Scientist: The target is a Dabb family protein from Eubacteriales: MIRHIVAWAHQKGFSAEENQHNAQKVKETLEALKGQIEGVVELEVLIDPLDTSDKSVMLISLFASQAALAAYQVHPAHLEAAGFVKSVMEERICLDFDLG

The starting design is an antibody Fv, with a heavy chain (HC) and a light chain (LC): VH: QVQLQESGPGLVKPSETLSLTCAVSGHSISSDHFWGWIRQPPGRGLEWIGSIYSGGRAFTNPSLKSRATISVDTSKNQFSLKLNSVTAADTAVYYCARSAASILQWDYWGQGTLVTVSS VL: DIQLTQSPSFLSASVGDRVTIICRASQGVREFFAWYQQKPGKAPKLLIYAALLLQSGVPSRFSGSGSGTEFTLTISSLQPEDFATYYCQQSESNVDTFGQGTKVEIK

A model of the two together, with the target as the first chain:
């Protein structure tokens, strides 16, 4: 199984209220993909970071295989969700691990 | 079918503001898309000027040092570019373009309009 | 900013040739990578998006491959209408950038 973790910061120039709204929409949009895309075992978005967190929003997901992750990344539903995320987030990091 | 058409003055004097408008037909500018401006100096490559997400914020190329402003008029289904303090280096063909959310690349382009900066 | 460098800058080829154009990125790029074709006096035309997906209406002789910092556009059998300038582009960062272009000319 493949562990796929992605984290972002908020783009500069949004208010705290806008950041909260944007983060909620990111969570809703990305979590909906589990029901739309085969091979997604787990997908959760965390949006309420502690003050010690370097990033503000995190996707934590699990895929059946590397092939499932690759198919997910180019799936039309994911590309549409990624477009919204790109419009409100920045400083993306990605961690992919094979859990064997 | 989505169509984009640039309009504006073809000649602008140095130090003045270049203003262009892109009229969008066949699609609502309020949908989840990026709308952008790309330019090409004669005989040169493509340079992204900036883009605006539907109902959201504009992003501009830092190389333009905040001279570029992109705005949307949803009532006219148009978006616009203003480029302040122009010089001869700003002479180019200016394209407006759309990036569909499911593609995230410039899939429709206007025909382009040449803007010459000359005294 | 993510810089894109194309090679070659110029390519002379015959109809029927296999043509390969390489684009190298200064940082990793994932799904937000594209190839465009531009003919003189015309707007660019999207060929490949998400690094490898063929845009609707584009002939199957065009293909994209690669990931990370190296991407390739291939024309399997060059046709007369394929003589044009080709650009790579990334939108992974908030600043879109284009390669400098590759002009494909008839031999």
């Amino acid at each position: 199984m493949i562990r796929h973790i992605v984290a972002w910061a908020h783009q500069k120039g949004f208010s705290a209220e806008e950041n909260q709204h944007n983060a909620q929409k990111v969570k809703e949009t990305l979590e909906a993909l589990k029901g739309q895309i085969e091979g997604v075992v787990e997908l959760e978005v965390l949006i309420d970071p502690l003050d010690t967190s370097d990033k503000s929003v995190m996707l934590i997901s699990l895929f059946a295989s590397q092939a499932a992750l690759a198919a997910y990344q180019v799936h039309p539903a994911h590309l549409e969700a990624a477009g919204f995320v790109k419009s409100v987030m920045e400083e993306r990091i990605c961690l992919d691990f094979d859990l064997g | 079918q989505v169509q984009l058409q640039e309009s504006g003055p073809g000649l602008v004097k140095p130090s003045e503001t270049l203003s262009l408008t892109c009229a969008v037909s066949g699609h609502s500018i309020s949908s989840d898309h990026f709308w952008g401006w790309i330019r090409q100096p004669p005989g040169r490559g493509l340079e992204w000027i900036g883009s605006i997400y539907s109902g959201g914020r504009a992003f501009t190329n830092p190389s333009l040092k905040s001279r570029a402003t992109i705005s949307v008029d949803t009532s006219k289904n148009q978006f616009s570019l203003k480029l302040n303090s122009v010089t001869a280096a700003d002479t180019a063909v200016y394209y407006c373009a759309r990036s569909a959310a499911s593609i995230l690349q410039w899939d429709y382009w206007g025909q382009g309009t040449l803007v010459t900066v000359s005294s | 900013d993510i810089q894109l460098t194309q090679s070659p800058s110029f390519l002379s080829a015959s109809v029927g040739d296999r043509v390969t154009i390489i684009c190298r990125a200064s940082q990793g790029v994932r799904e937000f990578f594209a190839w465009y074709q531009q003919k003189p006096g015309k707007a660019p035309k999207l060929l490949i998006y998400a690094a490898l997906l063929l845009q609707s209406g584009v002939p199957s002789r065009f293909s994209g491959s690669g990931s990370g910092t190296e991407f390739t556009l291939t024309i399997s059998s060059l046709q007369p209408e394929d003589f044009a300038t080709y650009y790579c582009q990334q939108s992974e960062s908030n600043v879109d950038t284009f390669g400098q272009g590759t002009k494909v000319e008839i031999k």

Numbering each chain sequentially, what does the site look like?

Colleague: It centers on the target's helical stretch from Q73 to S87, with loop residues such as Q11, F14, E90 and R92 alongside. HC F34, Y53 and F59 gather around target S87, HC L104 and LC F32 meet target A82, and the backbone of LC S91 hydrogen-bonds to target K86. Every structure and binding effect here is predicted, and none of these antibodies has been made or tested.

Scientist: The first candidate combines HC A101P and LC N94P. How does it fare?

Colleague: It comes out far behind in the prediction. In the starting design, our baseline, HC A101 in CDR-H3 rests against target E80, and LC N94 in CDR-L3 grazes target Q11, K86, M89 and E90. The mutant has no reliable pose, so its contacts are unknown. Proline restricts the backbone and removes an amide hydrogen, which might distort either loop.

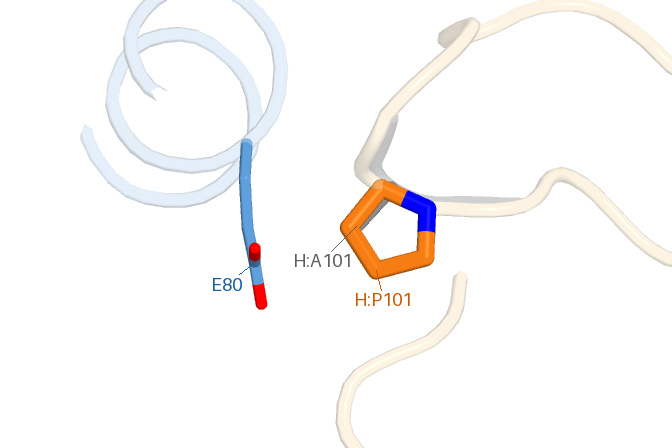
HC A101P beside target E80, with the old side chain in gray, the new one in orange and target residues in blue. These views use one predicted model apiece and draw its polar contacts as dashes; only those that persist from model to model count as bonds in the text.

Scientist: What about HC A101P with LC E92Y?

Colleague: That pair is computed to be strongly unfavorable. LC E92, in CDR-L3, lies at the fringe of target K86 and R92, and tyrosine replaces its negative charge with a bulky ring. Again the complex can't be placed with confidence, so neither mutation can be singled out.

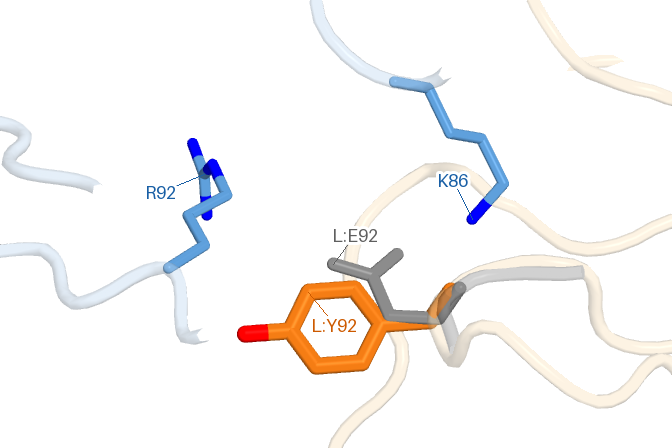
LC E92Y with target K86 and R92.

Scientist: And LC E92Y together with LC N94P?

Colleague: This also falls far behind in the prediction. Both original residues touch the target only lightly, and the mutant gives no dependable pose to compare. Two changes so close together may reshape CDR-L3. The baseline is still the starting design.

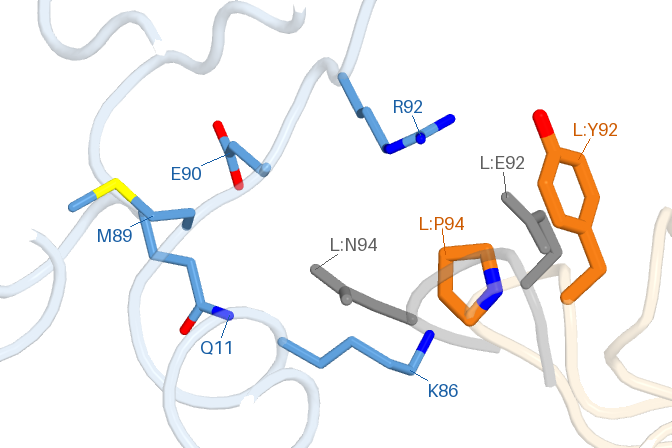
LC N94P and E92Y with target Q11, K86, M89, E90 and R92.

Scientist: What happens with HC W35D and LC R30H?

Colleague: They come out far ahead in the prediction, and both enter the baseline. LC R30, in CDR-L1, puts a positive charge near target R92. Histidine, smaller and mostly neutral, hydrogen-bonds to that arginine and sits against target C94, while LC E31 gains contact with target Q73. Replacing repulsion with a fit is a plausible explanation. HC 35, in CDR-H1, has no lasting target contact as either residue, so its share is unknown.

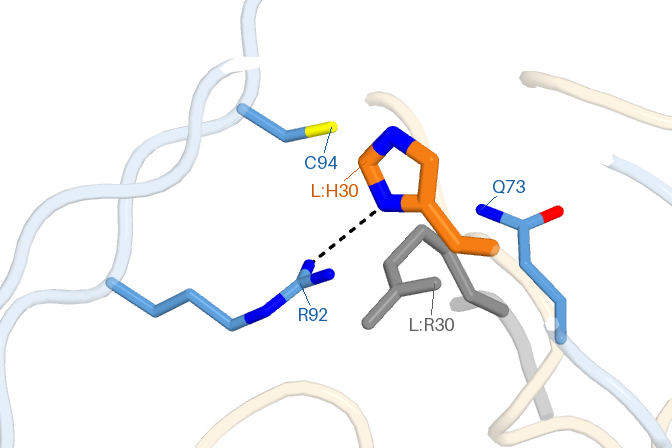
LC R30H with target Q73, R92 and C94.

Scientist: On that baseline, how do HC R57T and LC E92Y do?

Colleague: The combination is computed to be favorable and is carried forward. In this baseline, LC E92 forms a salt bridge with target R92. Tyrosine gives that up but lies against the arginine and hydrogen-bonds to its backbone, keeping its own backbone bond to target K86. HC L104 also gains contact with that lysine, though LC H30 loses its bond to target R92. In CDR-H2, HC R57 leans on target F14, whereas threonine only brushes target Q11, F14 and S87. The tyrosine's fit may outweigh these losses, and its earlier setbacks seem to depend on the accompanying prolines or the older baseline.

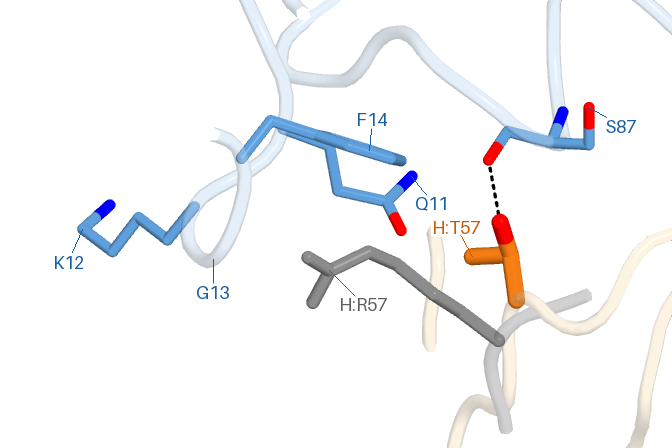
HC R57T with target Q11, K12, G13, F14 and S87.

Scientist: Suppose the mutations are HC F34N and HC F59I.

Colleague: Then the candidate is computed to be highly unfavorable. HC F34, in CDR-H1, covers target G83 and S87, but asparagine hardly reaches the glycine. HC F59, in CDR-H2, spans target Q11 and S87, and isoleucine keeps only the glutamine. New contacts from HC I103 to target A82 and LC Y49 to target L79 don't make up for it. I infer that this shallow part of the target suits broad aromatic rings, although both are lost together.

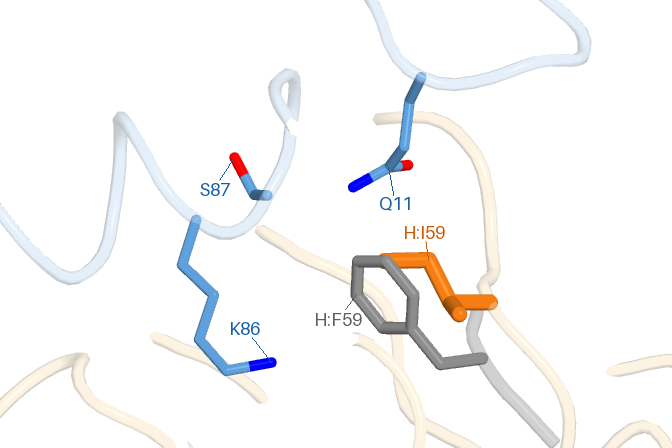
HC F59I with target Q11, K86 and S87.

Scientist: How about LC L53T with LC Y92F?

Colleague: The prediction puts it far behind the baseline. LC L53, in CDR-L2, nestles against target V74, which the shorter, more polar threonine scarcely touches. Phenylalanine at LC 92 keeps the packing on target R92 and the backbone bond to target K86, but it lacks the hydroxyl and loses the bond to the arginine's backbone. Either small deletion could be costly, or both.

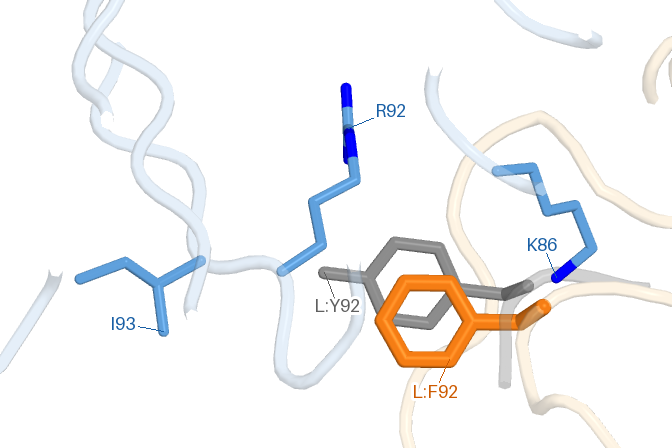
LC Y92F with target K86, R92 and I93.

Scientist: What do HC Y53V and LC L53I give?

Colleague: A result computed to be very unfavorable. In the baseline, HC Y53 in CDR-H2 lies across target F84 and S87, and LC L53 meets target V74. The mutant has no trustworthy pose. Valine removes a whole ring while isoleucine only rearranges a nonpolar side chain, so I suspect the HC mutation, without proof.

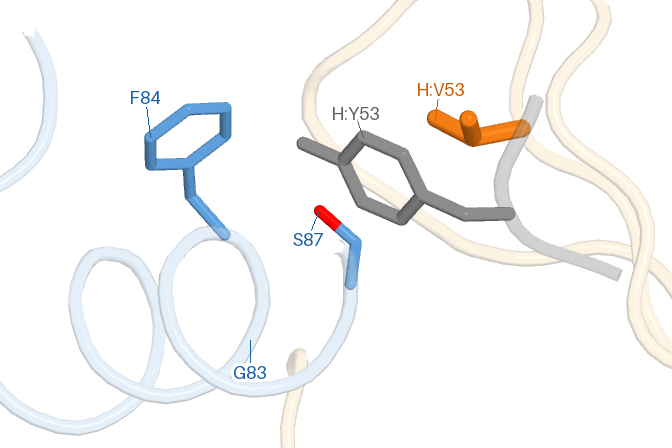
HC Y53V with target G83, F84 and S87.

Scientist: Where do HC D32N and LC L52I land?

Colleague: Ahead in the prediction, so they join the baseline. HC D32, in CDR-H1, holds a negative charge close to target E80. Asparagine has a similar shape without the charge, and just skims that glutamate. In CDR-L2, LC L52 has no persistent contact, but isoleucine reaches target V74, and framework residue LC Y49 settles on target L79. Less repulsion and more nonpolar packing could each contribute.

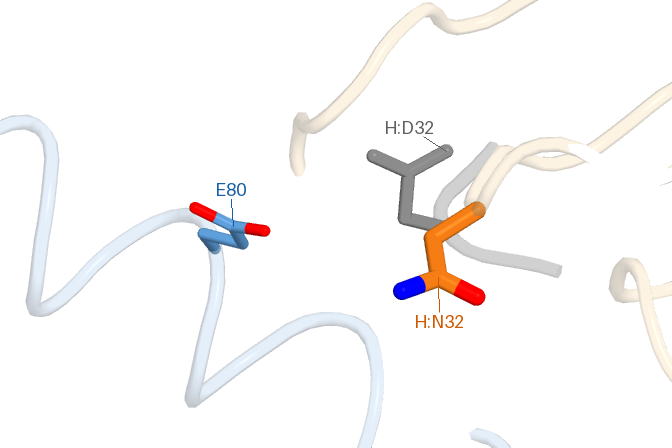
HC D32N beside target E80.

Scientist: What if HC T57R restores the arginine, along with HC A101P?

Colleague: The prediction is about level, and the baseline stays. Arginine turns threonine's glancing contacts into packing on target F14 and a hydrogen bond to the backbone of target K12. HC A101 only skirts target L79 and E80, while proline presses on the leucine. These added contacts bring no clear net gain. Proline is evidently tolerated at HC 101 in this setting, so it needn't be the sole cause of the earlier setbacks.

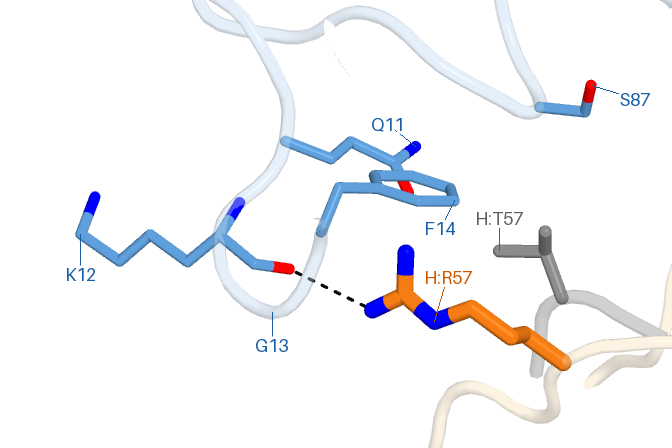
HC T57R with target Q11, K12, G13, F14 and S87.

Scientist: And HC A101L with LC S93G?

Colleague: It is computed to be roughly neutral, and neither is kept. Despite its size, leucine at HC 101 makes only faint contact with target L79. LC 93, in CDR-L3, bonds to target K86 through its backbone, which glycine does just as serine does. HC S102 adds a backbone-to-backbone bond with target G83. Neither mutated side chain seems to carry much of the interface.

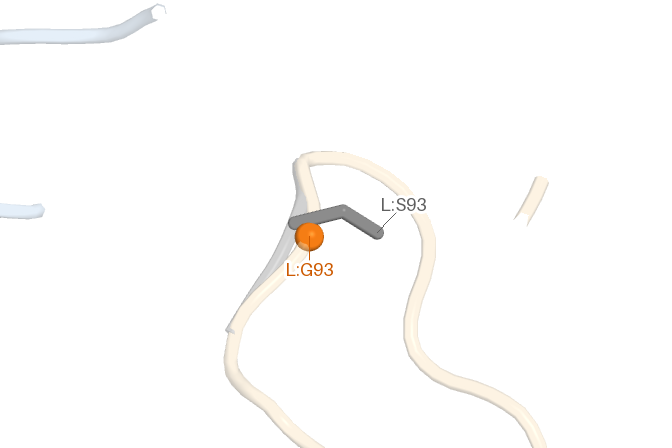
LC S93G, with no target residue close enough to be drawn.

Scientist: How does HC F59H fare with LC N94P?

Colleague: It comes out behind in the prediction. Histidine at HC 59 loses phenylalanine's contact with target S87 and only grazes target Q11. LC N94 hydrogen-bonds to target E90 in this baseline, whereas proline has no side-chain donor and makes no stable contact. Either loss might account for the drop.

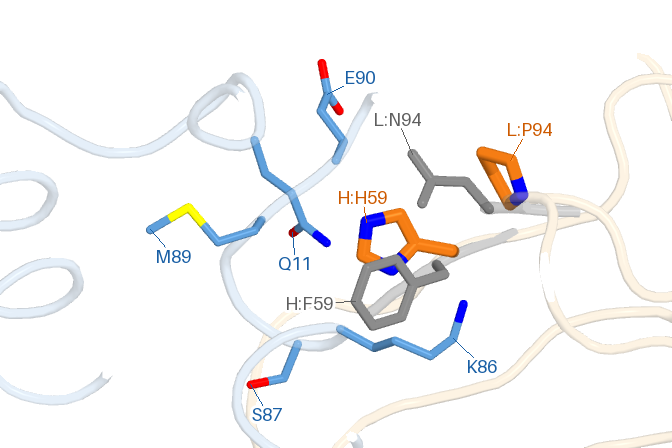
HC F59H and LC N94P with target Q11, K86, S87, M89 and E90.

Scientist: And the same HC F59H with HC T57R?

Colleague: That is computed to be about even, leaving the baseline unchanged. Histidine again lacks the target S87 contact, but here it rests on target Q11 and hydrogen-bonds to it. Arginine reaches further than threonine, lying against target G13 and F14 and bonding to the glycine's backbone. LC S93 loses its bond to target K86. This points toward LC N94P as the problem in the previous candidate, though the arginine could be compensating here.

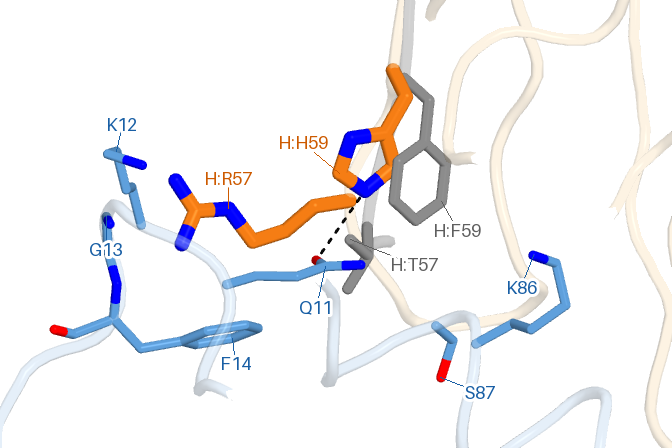
HC T57R and F59H with target Q11, K12, G13, F14, K86 and S87.

Scientist: What is the effect of HC Y53F and LC N94G?

Colleague: It is computed to be sharply unfavorable. The baseline has HC Y53 on target F84 and S87, and LC N94 bonded to target E90, but no convincing pose emerges for the mutant. Phenylalanine drops the hydroxyl, while glycine removes the amide side chain and loosens the loop. Keeping a ring at HC 53 isn't enough in this pair, and the contacts can't tell us why.

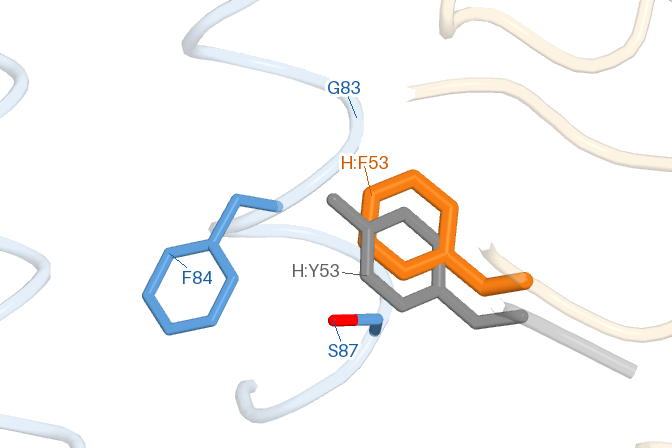
HC Y53F with target G83, F84 and S87.

Scientist: How about LC L53I with LC S91W?

Colleague: The prediction shows little change, so the baseline holds. Isoleucine preserves leucine's contact with target V74, supporting my suspicion about HC Y53V. Tryptophan, in CDR-L3, keeps serine's backbone bond to target K86 and adds packing against it. HC T57 gains target S87, and HC A101 gains packing and a backbone bond with target E80. Meanwhile HC F34 loses target S87, and HC I103 and LC A50 lose target L79. The gains and losses appear to cancel.

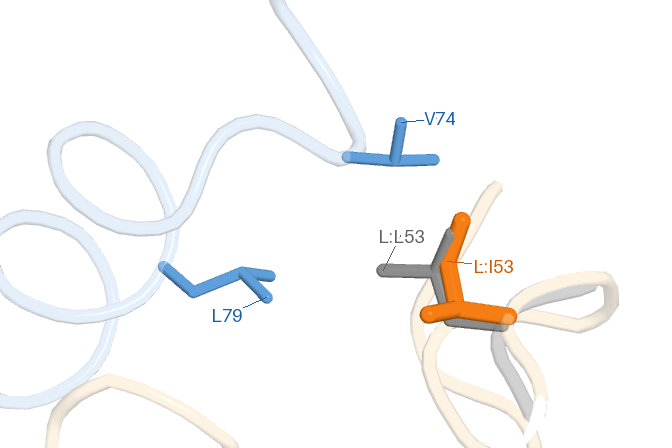
LC L53I with target V74 and L79.

Scientist: Which design is best overall?

Colleague: The one carrying HC D32N, W35D and R57T with LC R30H, L52I and E92Y. It comes out far ahead of the start in the prediction, with a confidently modelled interface.

Its sequence is: VH: QVQLQESGPGLVKPSETLSLTCAVSGHSISSNHFDGWIRQPPGRGLEWIGSIYSGGTAFTNPSLKSRATISVDTSKNQFSLKLNSVTAADTAVYYCARSAASILQWDYWGQGTLVTVSS VL: DIQLTQSPSFLSASVGDRVTIICRASQGVHEFFAWYQQKPGKAPKLLIYAAILLQSGVPSRFSGSGSGTEFTLTISSLQPEDFATYYCQQSYSNVDTFGQGTKVEIK

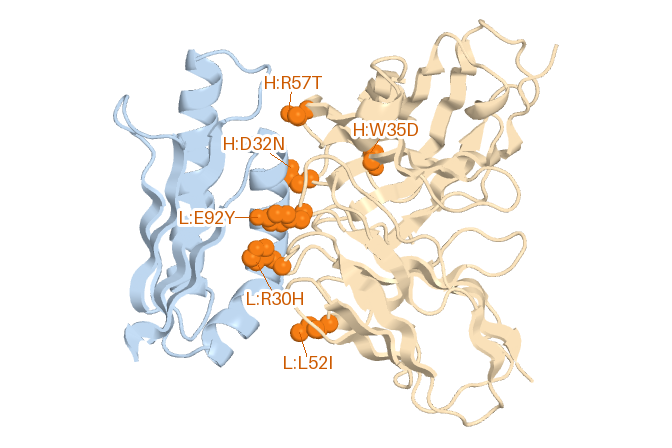
The whole final complex, with the target in pale blue, the binder in pale orange and side chains that differ from the start as orange spheres.

Scientist: So what does this target want from a binder?

Colleague: The predictions favor aromatic rings at HC 34, 53 and 59 around target S87, with tyrosine retained at HC 53. They favor nonpolar cover for target V74 from LC I52 and a leucine or isoleucine at LC 53, and for target L79 from HC I103 and LC Y49 and A50. Target K86 takes backbone hydrogen bonds from LC 91 to 93, with HC L104 and LC F32 packed against it. Tyrosine at LC 92 suits target R92, and asparagine at LC 94 suits target E90. HC 57 and 101 look more permissive.

They argue against a positive charge at LC 30 near target R92, a negative one at HC 32 near target E80, swapping the HC rings for small nonaromatic side chains, and proline or glycine at LC 94. Since every mutation comes in a pair, each preference for a single position remains an inference.